# Designing a minibinder against a TilS substrate-binding domain

Target sequence: AARARDGADLLVGVLEPAQAPVRRRVLRRWLLDAGIGDLTDGHLRSVDALVGRWRGQGGVFLPGGVEAYRSRDKLALNFRQSTTGGG

Starting binder sequence: MSSLEDEIDEFLYSFVVALSALREYIEENKNREEWERALREFAREFKAEAEELLRELDEEDSELKREFREDLPFVERQIRELLEAFKRRQ

Predicted complex (target, then binder):
């Protein structure tokens, strides 16, 4: 069976020591390269909170049915929408 | 012609991705000469890209150049800390 893979994961430990403006630039490019359009400052602040204000919160829902989330020390993307059913 | 701001974003993103991969490689690879060489090549390549971006910014936009110069200490610190972590493990 073929293995499904998400886009590139980001190590939180590499991002965490960066200043917030640097983290925002990295996160913006990461999400754009994954094909997510219509990003707002609010989306970026919410995703950045997974790094800078981590409290064990759930993932961030983004345009296009994508979820950005933190698992252990990595940020990752979930591209599968719950509405696609047999996916 | 692409936006220089997009190029800076791509540079920083590429750096974070490559650094993450290098950290995992170093943790799994016990051949010290191989991973030390990889680390030095990584640092050399990203410093060269940063210098090229700075030259392009000199010709276009001094405000964006100043912002990028404020981002470079993060890049250099991450490279230095990785090299020092290697030395501490000896």
């Amino acid at each position: 069976a073929a293995r499904a893979r998400d886009g590139a994961d980001l190590l939180v430990g590499v991002l965490e020591p960066a200043q917030a403006p640097v983290r925002r630039r990295v996160l913006r490019r990461w999400l754009l390269d994954a094909g997510i359009g219509d990003l707002t400052d609010g989306h970026l602040r919410s995703v950045d909170a997974l790094v800078g204000r981590w409290r064990g919160q759930g993932g961030v829902f983004l345009p296009g049915g994508v979820e950005a989330y933190r698992s252990r020390d990595k940020l990752a993307l979930n591209f599968r929408q719950s509405t696609t059913g047999g996916g | 012609m692409s936006s220089l701001e997009d190029e800076i974003d791509e540079f920083l993103y590429s750096f974070v991705v490559a650094l993450s991969a290098l950290r995992e490689y170093i943790e799994e690879n016990k051949n010290r000469e191989e991973w030390e060489r990889a680390l030095r090549e990584f640092a050399r390549e990203f410093k060269a890209e940063a210098e090229e971006l700075l030259r392009e910014l000199d010709e276009e936009d001094s405000e964006l150049k100043r912002e990028f110069r404020e981002d470079l200490p993060f890049v250099e610190r991450q490279i230095r800390e990785l090299l020092e972590a290697f030395k501490r493990r000896q």

The target is a TilS substrate-binding domain-containing protein from Saccharomonospora, possibly just one domain of it. The site combines nonpolar residues, including Val14, Val22, Val26 and Trp30, with the positive charges of Arg25 and Arg29. The 90-residue binder starts with acidic side chains from helices 1 and 3 facing those arginines, while its Tyr13, Val16 and Phe74 lie against the nonpolar surface.

All structures and binding effects here are computed predictions, not measurements. Each step makes substitutions in the binder and is compared with the best design so far.

## The two contacting helices

Step 1, E10T/F74M, is predicted to impair binding. In the starting binder, Glu10 forms a salt bridge with target Arg29, though it also sits near the like-charged Asp33, and Phe74 rests on target Ala18 and Val22. The variant has no reliable pose, and the loss of charge cannot be separated from the loss of the ring.

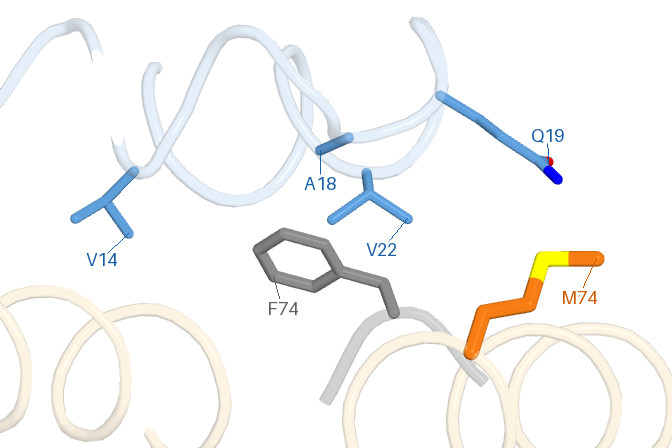
F74M overlaid on the earlier pose near target Val14, Ala18, Gln19 and Val22, with the old side chain gray, the new one orange and target residues blue. In every panel, a dashed line is a polar contact in that particular model; the text follows the consensus of the predictions, so the two can differ.

In step 2, Q78E is predicted to impair binding severely. Gln78, on helix 3, only grazes target Val14 and Pro17. A charge beside these nonpolar residues may be costly, but the variant cannot be placed well enough to tell.

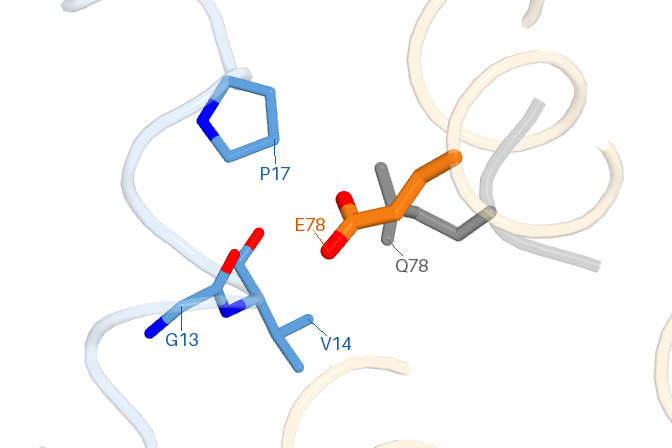
Q78E with target Gly13, Val14 and Pro17.

Step 3 introduces E5D/V17D on helix 1, which is predicted to improve binding. Glu5 has no steady contact, whereas the shorter Asp5 forms a salt bridge and a backbone hydrogen bond with target Arg25. Val17 brushes target Leu10, and Asp17 makes no lasting contact. Binder Ile8 now packs against Arg25, while Glu10 loses both its Arg29 salt bridge and its closeness to Asp33. The new ion pair is a plausible cause, though not an isolated one. Both substitutions are carried forward.

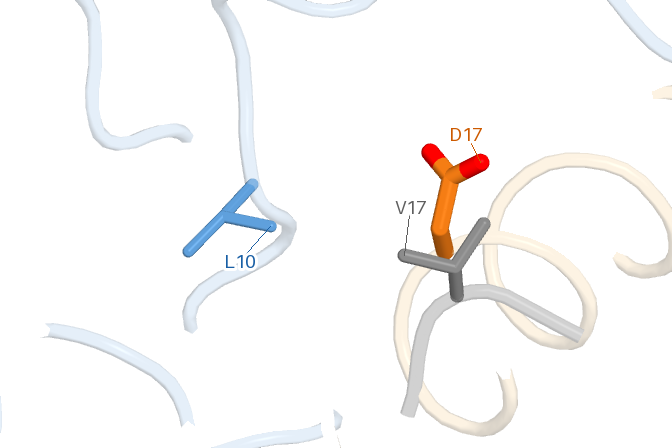
V17D with target Leu10.

For M1S/F74L, step 4, the prediction is sharply impaired binding, with no dependable pose. Met1 has no steady contact to lose. Leucine keeps position 74 nonpolar but lacks the flat ring that covers target Ala18 and Val22. Either substitution could be responsible.

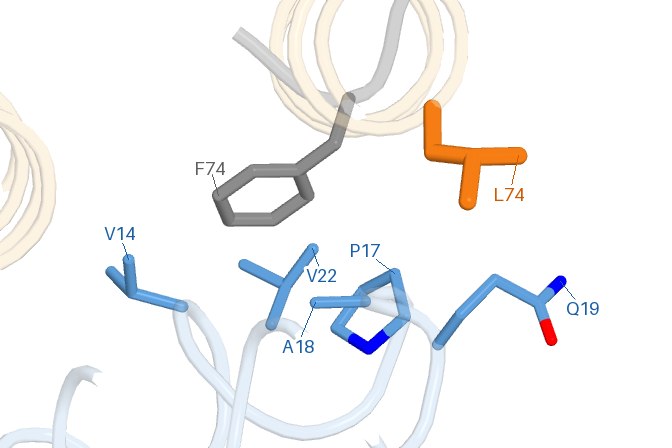
F74L with target Val14, Pro17, Ala18, Gln19 and Val22.

With D6Y/E60K in step 5, binding is predicted to improve. Asp6 gives up a salt bridge with target Arg29, and Tyr6 just reaches target Leu32. Position 60, on helix 2, has no steady contact either way. Binder Met1 gains packing on target Arg28, while Val16 loses it on Leu15. These contacts do not clearly explain the gain. Both substitutions are kept.

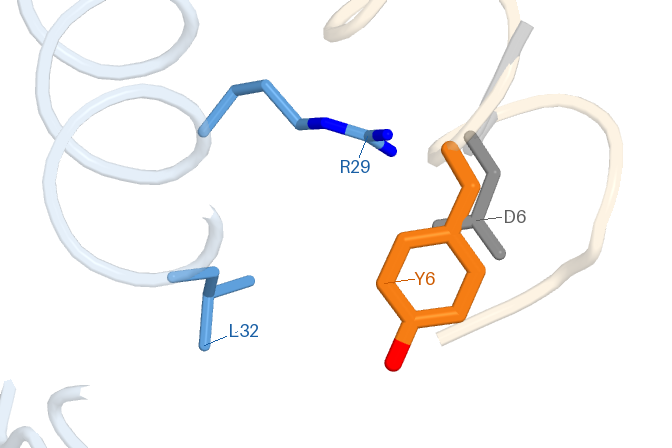
D6Y with target Arg29 and Leu32.

## The nonpolar surface around target Val14 and Val22

Step 6 tests V16W/L19M, and binding is predicted to be greatly impaired. On helix 1, Val16 packs against target Val14 and Val26, and Leu19 against Val14. Tryptophan may be too bulky for a space that valine occupies, but there is no trustworthy pose to confirm this, and methionine may contribute.

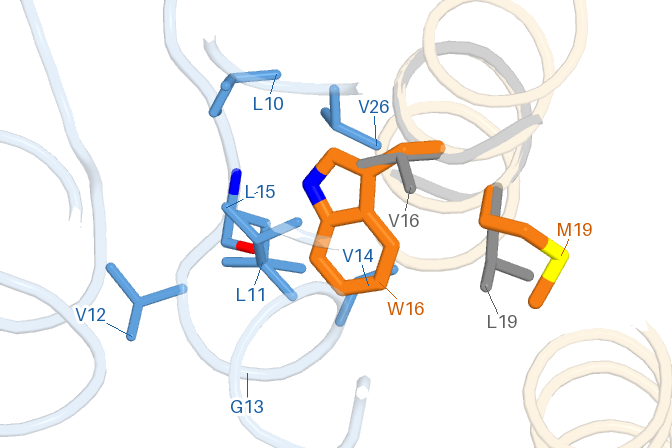
V16W/L19M overlaid on the earlier pose near target Leu10, Val14, Leu15 and Val26.

E24Q/Q78Y, in step 7, is predicted to impair binding heavily. Binder Glu24 has no steady contact at this stage, and Gln78 only skims target Pro17. Such sparse contacts do not explain why the variant lacks a credible pose.

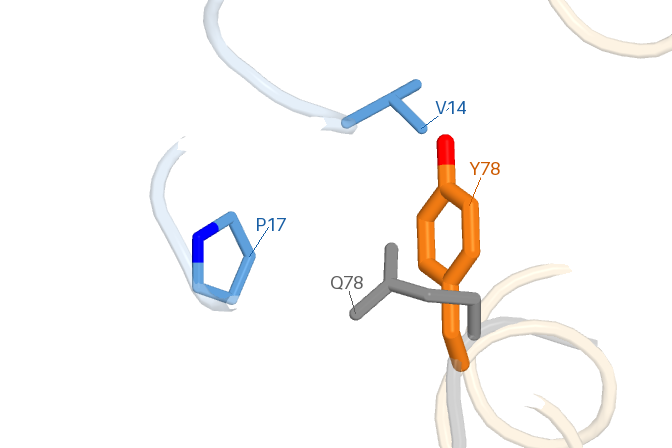
Q78Y overlaid on the earlier pose near target Val14 and Pro17.

Step 8 makes F74S alone, which is predicted to impair binding severely and leaves the pose uncertain. A small, polar serine cannot cover target Ala18 and Val22 as phenylalanine does. With the less favorable methionine and leucine variants, this suggests that the broad aromatic ring matters.

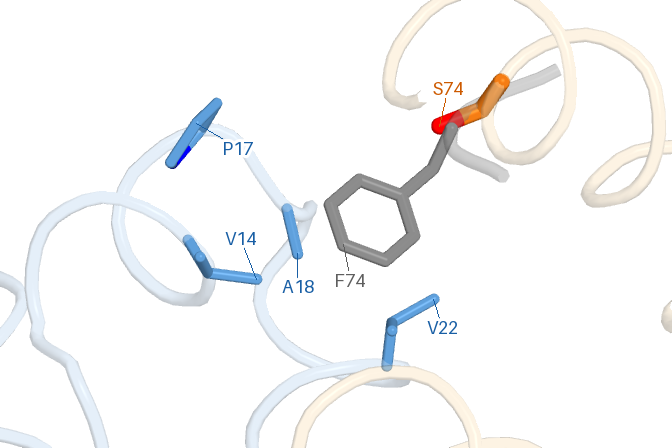
F74S overlaid on the earlier pose near target Val14, Pro17, Ala18 and Val22.

Step 9 makes D71L alone, which is predicted to improve binding. Asp71, on helix 3, lies against target Val22. Leu71 instead packs on Pro21 and Arg25, probably suiting the proline ring and the hydrocarbon stem of arginine better than a carboxylate would.

The pose shifts too. Binder Asp5 gains salt bridges with target Arg28 and Arg29, and Tyr6 packs on Arg29. The binder gives up packing of Asp9 on Arg25, Tyr13 on Trp30 and Val16 on Val26. In the new arrangement, Tyr13 and Asp17 reach the target's N-terminal loop. D71L is carried forward.

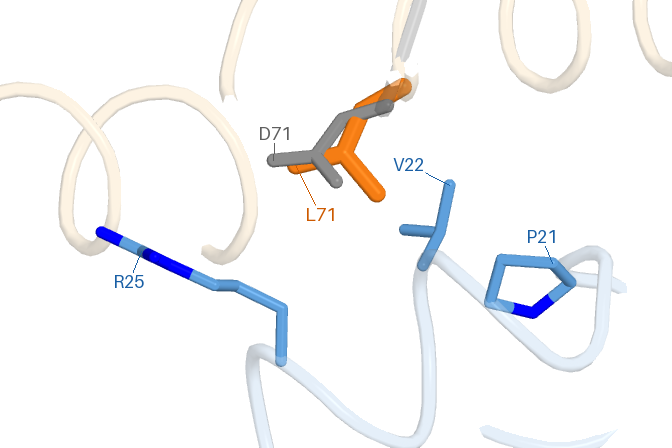
D71L with target Pro21, Val22 and Arg25, the old binder overlaid on the new pose.

In step 10, S20A/F74S is predicted to impair binding. Binder position 20 packs on target Val14 as either serine or alanine. Phe74 now lies on target Gln19 and Pro21, and Ser74 keeps only Gln19. The lost proline contact is the likelier cause, in keeping with step 8.

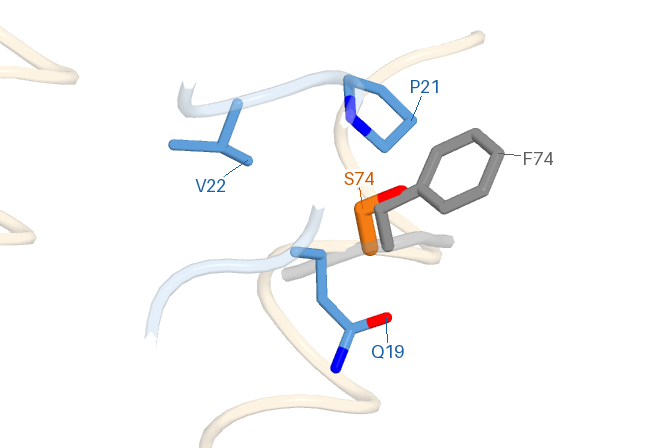
F74S with target Gln19, Pro21 and Val22.

## The target's arginines and N-terminal loop

Y13I/P73Q, step 11, is predicted to impair binding greatly, and no convincing pose emerges. Binder Tyr13 packs against target Ala4, Arg5, Leu10, Val26 and Arg29, and hydrogen-bonds to the Val26 backbone. Isoleucine has neither its reach nor its hydroxyl. Pro73 has no steady contact, although replacing it could alter helix 3.

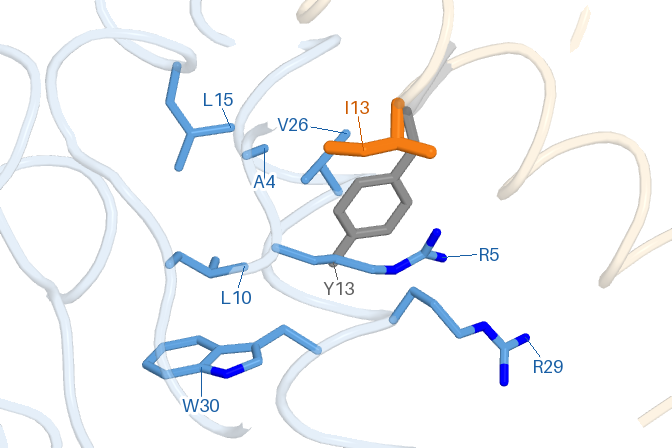
Y13I overlaid on the earlier pose near target Ala4, Arg5, Leu10, Val26 and Arg29.

Step 12 brings D5Q/L19A, for which binding is predicted to be strongly impaired. Asp5 pairs with target Arg25, Arg28 and Arg29, whereas neutral Gln5 only grazes Arg25. Ala19 packs on target Val14, where Leu19 no longer has a steady contact. As the pose shifts, binder Tyr13 regains target Trp30 and Asp33, but Asp9 loses its salt bridges to Arg28 and Arg29, and Glu10 its bridge to Arg5. Weaker charge pairing probably outweighs the added packing.

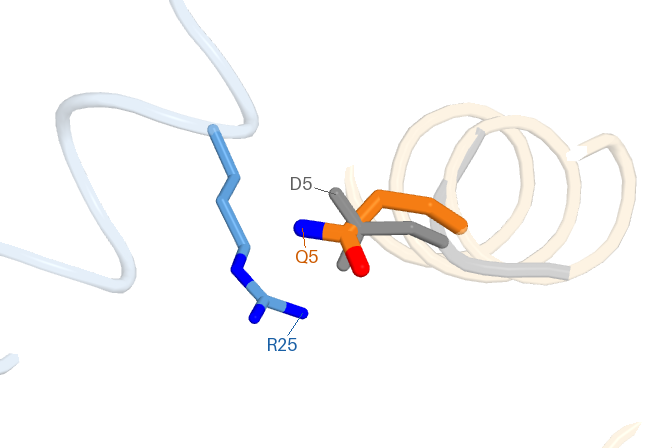
D5Q with target Arg25, the old binder overlaid on the new pose.

When step 13 combines Y13I/D17F, binding is predicted to be impaired. Ile13 packs only on target Arg29 and Trp30, without tyrosine's hydrogen bond. Asp17 offers packing and a salt bridge with target Arg3 and a hydrogen bond to the Ala4 backbone. Phe17 trades these for packing on target Arg5, Ala8, Asp9, Leu10 and Trp30. The binder moves, and its Asp5 loses Arg28 and Arg29. Added nonpolar contact apparently does not repay what is lost.

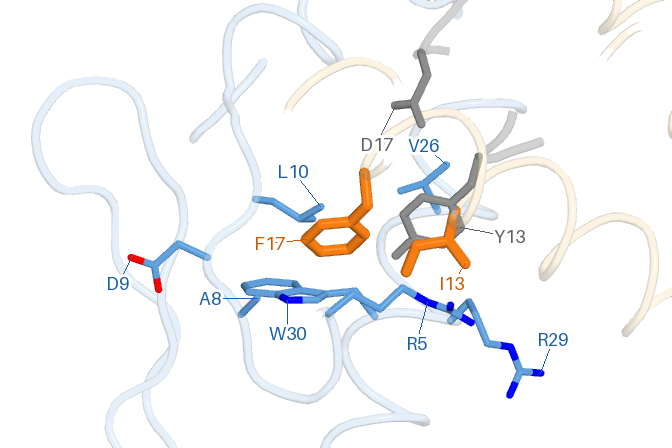
Y13I/D17F with target Arg5, Ala8, Asp9, Leu10, Val26, Arg29 and Trp30.

In step 14, D9N/L19K is predicted to impair binding sharply, leaving no reliable pose. Binder Asp9 forms salt bridges with target Arg25, Arg28 and Arg29, and asparagine has a similar shape without the charge. Leu19 has no steady contact, but lysine adds positive charge to a binder facing an arginine-rich site. Both substitutions may weaken the attraction.

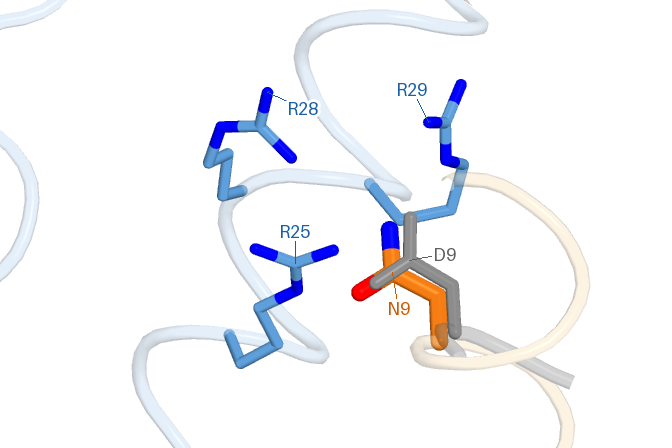
D9N overlaid on the earlier pose near target Arg25, Arg28 and Arg29.

Step 15 makes Y13I by itself, and binding is predicted to be severely impaired. The variant cannot be placed with confidence. Losing the ring that spans the target's loop and helix, along with the hydrogen bond to Val26, appears sufficient to account for step 11. The milder decline in step 13 suggests that Phe17 partly compensates.

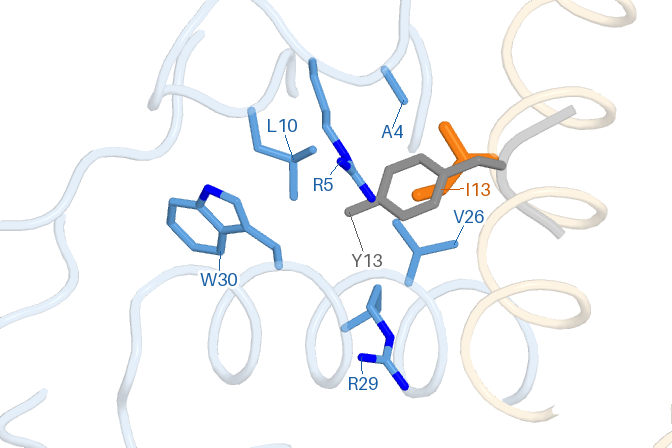
Y13I with target Ala4, Arg5, Leu10, Val26, Arg29 and Trp30.

## The binder's N-terminus and helix 3

For step 16, M1S is predicted to impair binding greatly. Neither methionine nor serine steadily touches the target here, so direct contacts do not explain the result. The pose does shift: target Arg29 loses its salt bridge with binder Asp5 and its packing with Tyr6 and Asp9, while gaining a bridge to Glu10. This outcome also cautions against blaming step 4 on F74L alone.

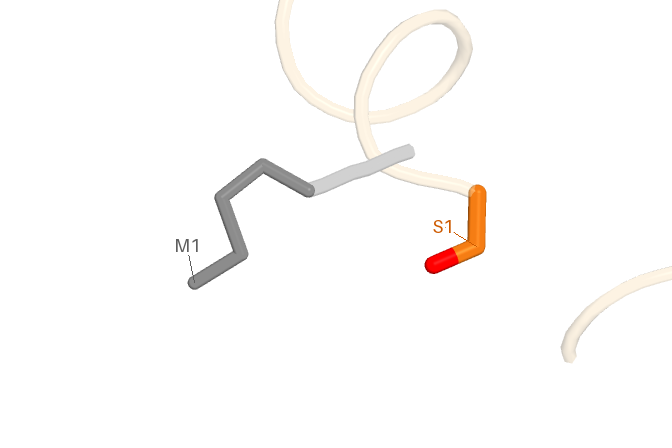
M1S, the old binder overlaid on the new pose, with no target residue close enough to draw.

Step 17, A21M/L71W, is predicted to impair binding strongly. Binder Ala21 just touches target Ala1, and Met21 has no steady contact. Trp71 keeps leucine's packing on target Pro21 and Arg25, adds Val22 and hydrogen-bonds to Gln19. However, the pose shifts: Asp5 loses its salt bridges to Arg28 and Arg29, Asp9 loses its bridge to Arg29, and Glu10 pairs with Arg29 but comes near target Asp33. The larger ring may gain local contacts at the expense of charge pairing, though its effect is not isolated.

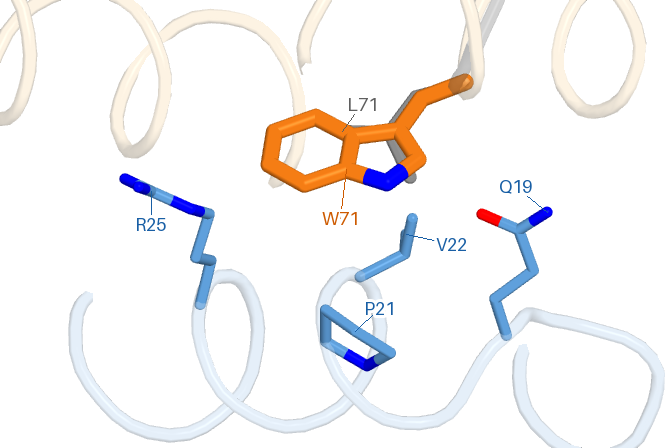
L71W with target Gln19, Pro21, Val22 and Arg25, the old binder overlaid on the new pose.

## The whole interface

The best design overall comes from step 9 and carries E5D/D6Y/V17D/E60K/D71L. It is predicted to bind far better than the starting design, with a confidently modelled interface.

Final binder sequence: MSSLDYEIDEFLYSFVDALSALREYIEENKNREEWERALREFAREFKAEAEELLRELDEKDSELKREFRELLPFVERQIRELLEAFKRRQ

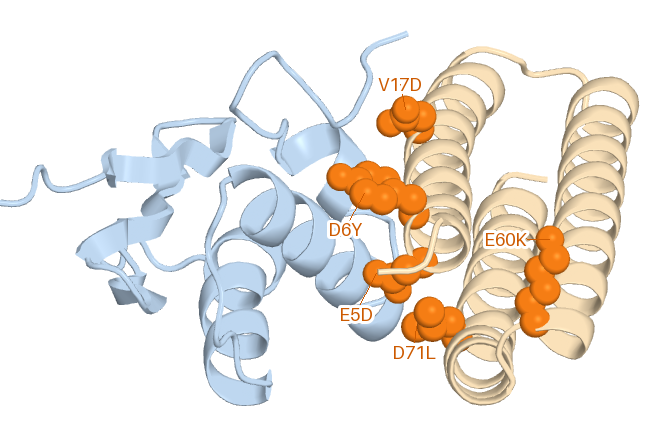
The final complex, with the target pale blue, the binder pale orange and side chains that differ from the start as orange spheres.

The predictions favor a binder that meets the target's arginines with well-placed acids. Asp5 and Asp9 engage target Arg25, Arg28 and Arg29, supported by Glu67 on Arg25, Glu10 on Arg5 and Asp17 on Arg3. Tyrosine is favored at binder position 13, where it packs between the target's loop and helix and hydrogen-bonds to the Val26 backbone.

On helix 3, the predictions favor leucine at 71 against target Pro21 and Arg25, and phenylalanine at 74 against Gln19 and Pro21. Binder Gln78 hydrogen-bonds to the backbone of target Pro17, and Met1 is worth retaining despite its unclear role.

They argue against shrinking Tyr13 or Phe74 and against an acid at 78. Less certainly, since these substitutions come in pairs, they disfavor neutralizing Asp5 or Asp9 and placing tryptophan at 16 or 71. Extra packing appears to be a poor trade whenever it draws the binder's acids away from the target's arginine cluster.